# Editing an antibody Fv against a YbgC/FadM thioesterase

The binder covered a patch of strands and adjoining loops on a YbgC/FadM family acyl-CoA thioesterase from Alphaproteobacteria, a surface mixing hydrophobic side chains with charged ones. All structures and binding outcomes here were computed, and none was measured in an assay.

Target sequence: MNNLSKSQAGNQTQNHIHALRVYWEDTDAAGIVYYANYLKYTERARSEILYAAGIDQTEMRETGGVVLAVRACNTEYHLPARLGDQLEVHTAVIAVKGASFELRQTVMRGIDALVVMDVRLACIDPISGKPARLPAQIKAVLSGTKV

Starting Fv: VH: QVQLQESGPGLVKPSETLSLTCTVSGGSISTSVVSWGWIRQPPGKGLEWIGSILFRDITTYNPSLKSRVTISVDTSKNQFSLKMNSMTAADTAVYYCARLEPLPSDDYSTRSGSAVDYWGQGTLVTVSS VL: QSALTQPPSVSGAPGQRVAISCTGSSANIGAGFSVHWYQQLPRTAPKLLIYGNSNRASGVPDRFSGSQSGTSASLVITGLQPEDEADYFCQSSDQIRQALVFGTGTKVTVL

A model of the two together, with the target as the first chain:
Amino acid sequence: MNNLSKSQAGNQTQNHIHALRVYWEDTDAAGIVYYANYLKYTERARSEILYAAGIDQTEMRETGGVVLAVRACNTEYHLPARLGDQLEVHTAVIAVKGASFELRQTVMRGIDALVVMDVRLACIDPISGKPARLPAQIKAVLSGTKV
Amino acid sequence: QVQLQESGPGLVKPSETLSLTCTVSGGSISTSVVSWGWIRQPPGKGLEWIGSILFRDITTYNPSLKSRVTISVDTSKNQFSLKMNSMTAADTAVYYCARLEPLPSDDYSTRSGSAVDYWGQGTLVTVSS
Amino acid sequence: QSALTQPPSVSGAPGQRVAISCTGSSANIGAGFSVHWYQQLPRTAPKLLIYGNSNRASGVPDRFSGSQSGTSASLVITGLQPEDEADYFCQSSDQIRQALVFGTGTKVTVL
């Protein structure tokens, strides 16, 4: 729904929150989430934002002729998640450009930030492989991050 | 070295709103994964975490206070603030601003959590008519 | 109804060993949440002493040590010094209260 805005004395709009639980399949033998699985958590969070806005990624590709792809991902791992933890992925919009956007996704356990991930996504024409303009519906979602 | 300094009124009337500001020097509020928060200590008593804010937008509040607390950041002034509505005599306390940092534990089997690595000097707020 | 309970006071002569317990529950220390410790000198703000159960903060003498077992944690001061006279607080996270929780505090008196 709403994006970051200058209208609130420097305050940002509310972020999207995606809740999940850590299961055995996500963990190593010590019950600690294997670091690469945080990418799955943040991907699910991004997908849920689109679903909540009524955006079908298959239809976007087949009818709209574009796809979204992760172009870069910078991850900082500060505290590990463990088997049975209840987590929240908080997603905030950092920047929106003509063919790309950047998100900060923070994996939280209660009050503790475990993983901070900055993700840049590009809009791509899958036939040519070249950058394409962000659809208006994607720009609208990015101007508001509520679901 | 990071330093924190509280500012605001020392006296608040019952039912009014407390507004405190913390000025951060020696570092930027925008540093990653650290949270900025408020902790209070009634005279002669223990410490109570009020709430904290990460990245200007991820707020976490003590559920016992959540209905009347707002924490916000002004990055242009390198400050963060506490507003607490509906003050009563029970809210009389020293209020500390704080930096909370996620710190590792001594063992992979534990759930590491945030600690307060920097405290402000504290400001006494008295709620009295 | 404190989440973390500490003895109100302990005392010792200079050079002696004192221990401060921090008793939690299955909602906090017993759920594996680490324990941090703070020293509060009279009329001053607290400062971080021990983090992550047993790690000393920068500048903290090695006569301070921390440990955790089960639902409890302990801060030990060996070679007690007059300047160690202060209030000491433990702190952890509590998944039921959904809060950062502090212990009830312990006054250490140096005799």

Numbering runs sequentially along each chain. Binder residues are labelled heavy or light, and unlabelled residues belong to the target.

At the start, heavy CDR-H2 lay across His90, Thr106 and Met108, while CDR-H3 reached Leu79, Arg82, Asp85, Arg109 and Asp112. Heavy Trp49 and light Leu100 rested against Ile111. Each step was compared with the parent, the best design up to then.

## Heavy T110P and R111Y

Heavy Thr110 grazed Arg82. Heavy Arg111 formed a salt bridge with Asp85 and hydrogen-bonded to the Leu83 backbone, despite the nearby positive charges of Arg82 and Arg109. Predicted affinity fell, and the parent stayed. In a shifted pose, the proline made only glancing contacts and the tyrosine lay against both target arginines. Losing the bonds to Asp85 and Leu83 may have outweighed any relief from repulsion.

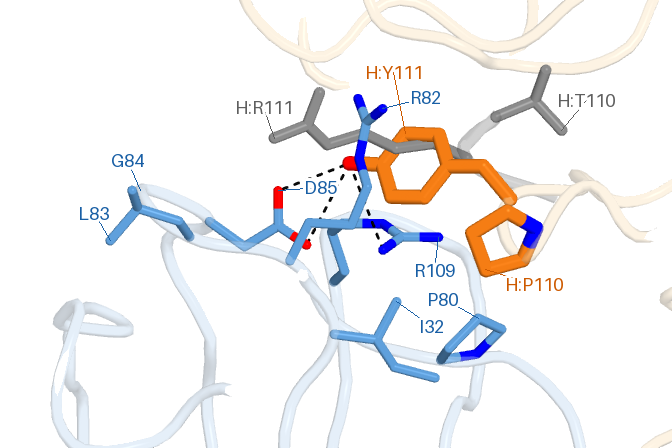
Heavy R111Y and T110P near Arg82, Leu83, Asp85 and Arg109, with old side chains gray, new ones orange and target residues blue. In every panel, a dashed line is a polar contact in that particular model; only those that persist from model to model count as bonds in the text.

## Heavy S32K and S109G

Heavy Ser32, in CDR-H1, brushed Glu76, and heavy Ser109 made a backbone hydrogen bond to Arg82. Computed binding went up, making this the parent. The lysine paired with Asp118, though close to Arg104. The glycine lost its bond to Arg82, but heavy Tyr108 picked one up and also bonded to the Ala30 backbone. Either the new charge pair or a more pliable loop could have helped.

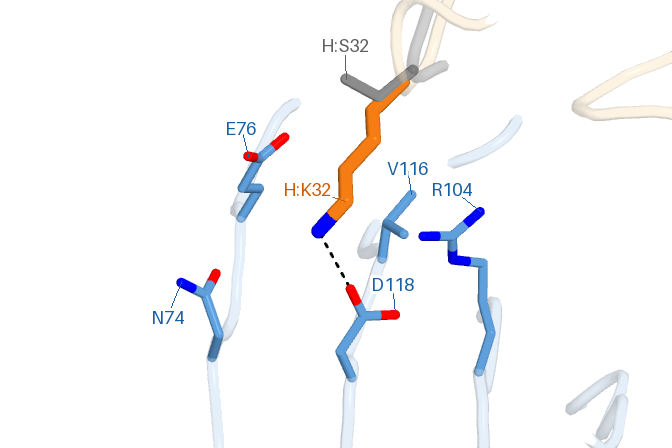
Heavy S32K near Glu76, Arg104 and Asp118.

## Heavy R56Y, I58N, Y108V and S114Y

Heavy Arg56 had no steady partner, whereas heavy Ile58 sat against His90 and Thr106. Heavy Tyr108 hydrogen-bonded to Ala30, Gly31 and Arg82, and heavy Ser114 to Asp112. The edits were predicted to destabilize the complex severely and were dropped. No reliable pose emerged, but disturbing anchors in both loops at once was a plausible cause.

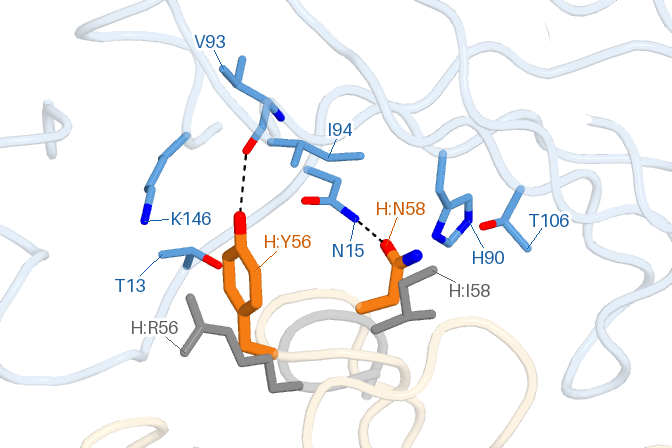
Heavy I58N and R56Y near Asn15, His90 and Thr106.

## Heavy R111F and S112N

Heavy Arg111 held Asp85 and Leu83, while heavy Ser112 leaned on Leu79 and bonded through its backbone to Arg109. Predicted affinity fell sharply, so the parent stood. The variant could not be placed with confidence. Phenylalanine cannot make a salt bridge, and asparagine may have been too large beside Leu79.

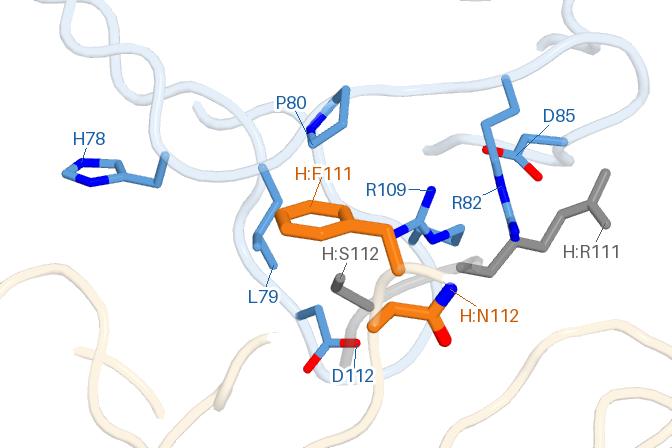
Heavy R111F and S112N near Leu79, Asp85 and Arg109.

## Heavy K32S and T110Y

Heavy Lys32 was paired with Asp118, and heavy Thr110 skimmed Arg82. Computed binding was essentially unchanged, and the parent was kept. Neither new residue had a steady partner, and heavy Tyr108 lost its bond to Ala30. The Asp118 bridge may have been worth little, perhaps because of Arg104 nearby, unless the new tyrosine offset its loss.

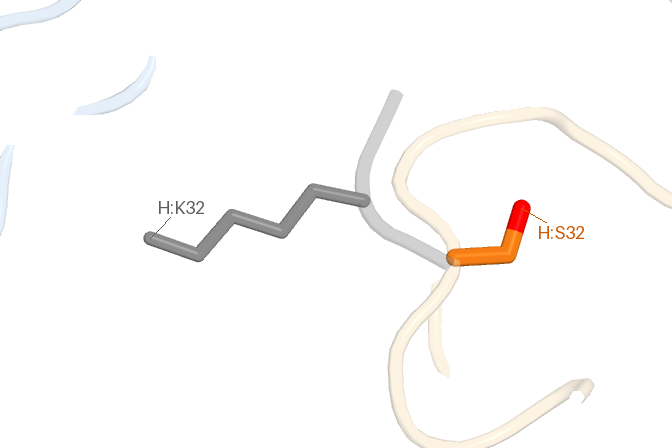
Heavy K32S, with the old binder laid onto the new pose and no target residue close enough to draw.

## Heavy K32R, F55Y, P102E and Y108F

Heavy Lys32 met Asp118, heavy Phe55 covered Arg104 and Val116, heavy Pro102 touched Leu79, and heavy Tyr108 bonded to the Ala30 and Gly31 backbone. Computed binding went down steeply, and the set was discarded. With no trustworthy pose, the cause stayed uncertain. Three edits were chemically conservative, but glutamate probably suited Leu79 poorly, and removing the tyrosine hydroxyl may also have mattered.

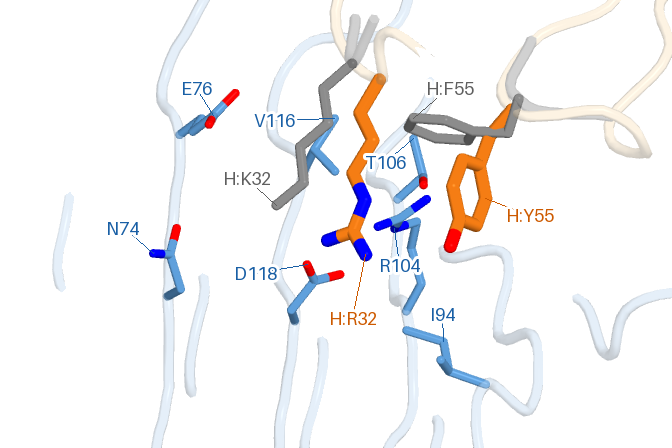
Heavy K32R and F55Y near Arg104, Val116 and Asp118, with the variant laid onto the earlier pose.

## Heavy P102K, L103I, Y108L and R111Y

Heavy Pro102 rested on Leu79, which heavy Leu103 grazed, while heavy Tyr108 and Arg111 tied CDR-H3 to the Ala30 loop and Asp85. The set was predicted to destabilize the complex and was not kept. The binder moved, the new lysine met His78, and heavy Leu108 and Tyr111 found no lasting partners. The Asp118 bridge also disappeared, suggesting that loosening CDR-H3 had effects across the interface.

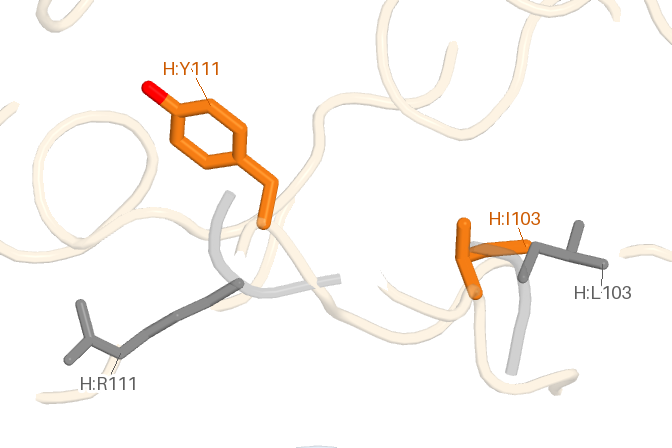
Heavy R111Y and L103I, with the old binder laid onto the new pose and no target residue within drawing range.

## Heavy I53G, Y108M and S114F with light F33W

Heavy Ile53 had no steady contact, and light Phe33 brushed Arg109. Heavy Tyr108 and Ser114 bonded to the Ala30 loop and Asp112, respectively. A large fall in predicted affinity left the parent in place. No dependable pose was found. The removal of both hydroxyls was one suspect, and a glycine loosening the base of CDR-H2 was another.

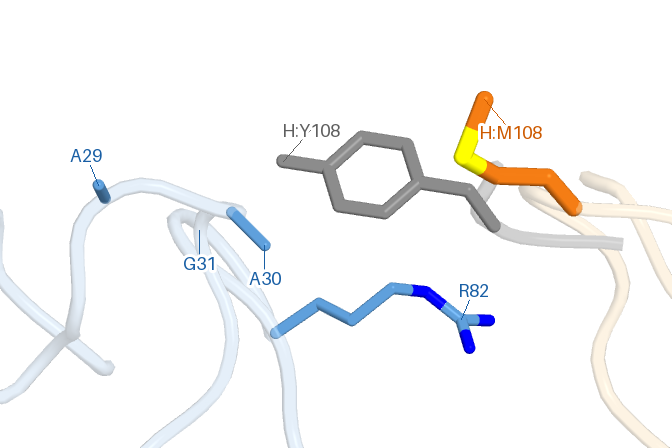
Heavy Y108M near Ala30, Gly31 and Arg82.

## Heavy G109L, S112N and G113P with light F33D

Heavy Gly109 lay near Arg82, and heavy Ser112 engaged Leu79 and Arg109. Heavy Gly113 skimmed Leu79 and Asp112, and light Phe33 skimmed Arg109. Computed binding went down, and the parent remained. In a displaced pose, the leucine's backbone bonded to Arg82, but the asparagine and proline made only slight contacts and the aspartate none that lasted. Heavy Lys32 and Pro102 lost their hold too. Replacing both glycines may have distorted the loop.

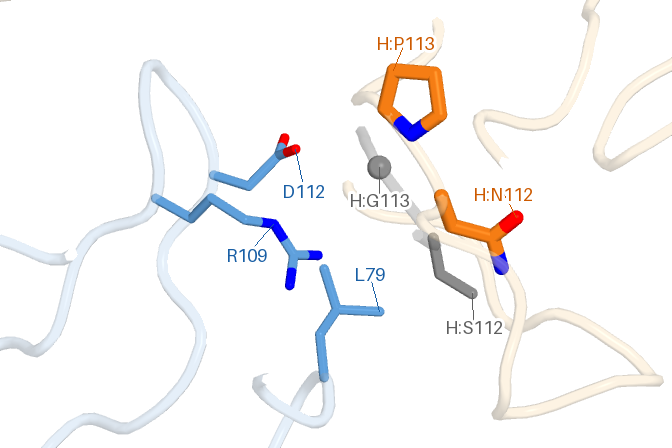
Heavy S112N and G113P near Leu79, Arg109 and Asp112.

## Heavy V33G

Heavy Val33, in CDR-H1, pressed against His78. Predicted affinity rose, and the variant became the parent. The glycine only brushed His78, Ala113 and Val116, while heavy Pro104 gained contact with Leu79 and heavy Tyr108 lost its Ala30 bond. Removing the branched side chain perhaps let CDR-H3 settle onto Leu79, although the contacts did not fully explain the gain.

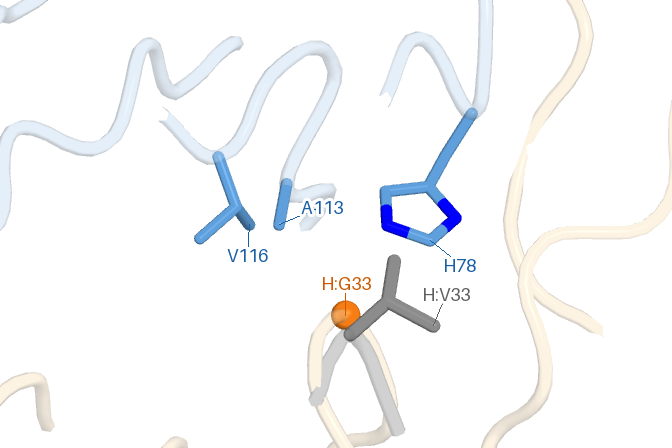
Heavy V33G near His78, Ala113 and Val116.

## Heavy L54F, I58Y, R111E and S114N

Heavy Leu54 touched Met108, and heavy Ile58 covered His90, Thr106 and Met108. Heavy Arg111 and Ser114 held Asp85 and Asp112, respectively. These edits were predicted to destabilize the complex greatly and were abandoned. No credible pose remained. Glutamate might have complemented the target's arginines but would have faced Asp85, and the aromatic rings may have crowded Met108.

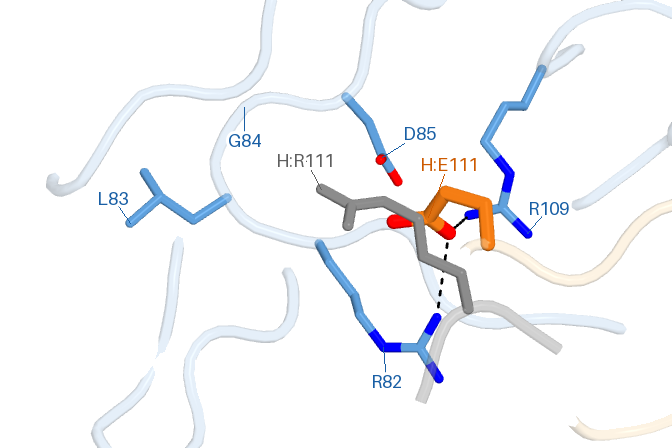
Heavy R111E near Arg82, Asp85 and Arg109.

## Heavy S35I, I58V, P102S and S114T

Heavy Ser35 grazed Ile111, heavy Ile58 occupied the Met108 patch, heavy Pro102 lay on His78 and Leu79, and heavy Ser114 bonded to Asp112. Computed binding went far down, so nothing was carried forward. The pose was too uncertain to interpret. Valine and serine offered less hydrophobic surface, while isoleucine and threonine may have added bulk where there was little room.

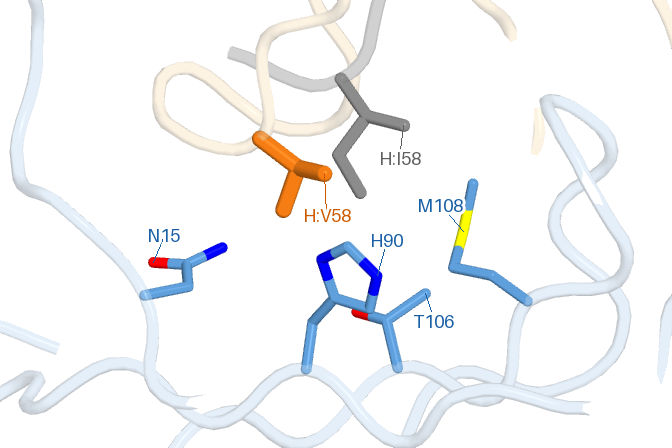
Heavy I58V near His90, Thr106 and Met108.

## Heavy T59I, T60Y and L103M with light F33Y

Heavy Thr59 had no steady partner, and heavy Thr60 touched Ile111. Heavy Leu103 and light Phe33 brushed Leu79 and Arg109, respectively. The set was predicted to stabilize the complex and became the parent. Heavy Tyr60 spread over Met108, Gly110 and Ile111, hydrogen-bonding to Glu88, His90 and the Gly110 backbone. The other new residues made only marginal contacts. A ring with a polar tip suited this mixed pocket and was the likeliest contributor, though it was never tested alone.

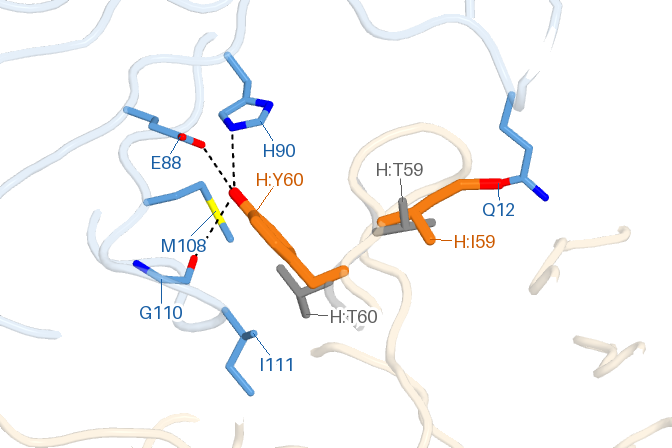
Heavy T60Y and T59I near Gln12, Glu88, His90, Met108 and Ile111.

## Heavy G113L

Heavy Gly113 made only faint contact with Leu79 and Asp112. Predicted affinity fell dramatically, and the parent was retained. This edit alone left no convincing pose. The position probably needed glycine's small size or backbone freedom, consistent with the earlier proline variant.

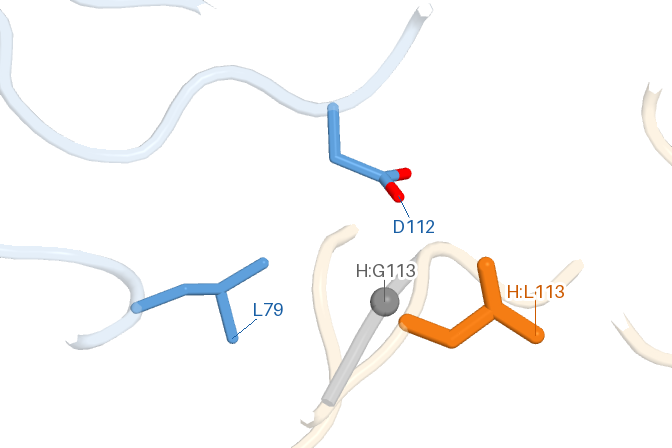
Heavy G113L near Leu79 and Asp112, with the variant laid onto the earlier pose.

## The best design and what the target favored

The best design carried heavy S32K, V33G, T59I, T60Y, L103M and S109G with light F33Y. Its predicted affinity was far above that of the start, and its interface was modelled with confidence.

Final Fv: VH: QVQLQESGPGLVKPSETLSLTCTVSGGSISTKGVSWGWIRQPPGKGLEWIGSILFRDIIYYNPSLKSRVTISVDTSKNQFSLKMNSMTAADTAVYYCARLEPMPSDDYGTRSGSAVDYWGQGTLVTVSS VL: QSALTQPPSVSGAPGQRVAISCTGSSANIGAGYSVHWYQQLPRTAPKLLIYGNSNRASGVPDRFSGSQSGTSASLVITGLQPEDEADYFCQSSDQIRQALVFGTGTKVTVL

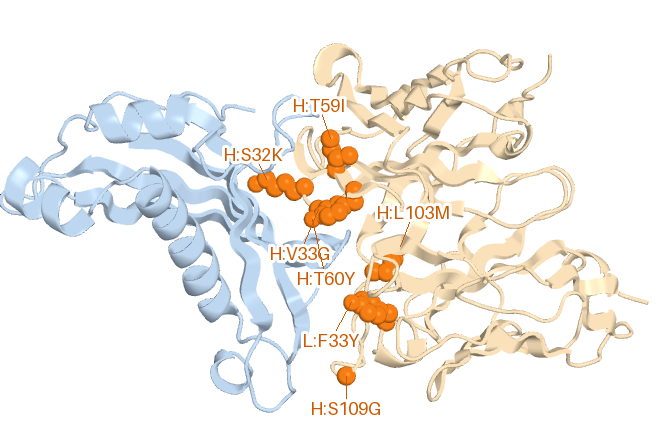
The final complex, with the target pale blue, the binder pale orange and side chains differing from the start as orange spheres.

The predictions favored hydrophobic cover for the Met108 and Ile111 region, supplied by heavy Trp49, Leu54 and Ile58 and light Leu100, with heavy Tyr60 reaching the polar rim at Glu88 and His90. Heavy Phe55 covered Val116, and heavy Pro102 and Pro104 covered Leu79. The acidic sites were best met by heavy Arg111 at Asp85 and a small hydroxyl, heavy Ser114, at Asp112. Heavy Lys32 at Asp118 appeared less important.

Every variant that replaced heavy Ile58, Pro102, Tyr108, Arg111, Ser112 or Ser114 lost predicted affinity, though always alongside other edits. The cleanest evidence concerned size: the predictions favored glycine over valine at heavy 33, beside His78, and strongly disfavored leucine in place of glycine at heavy 113.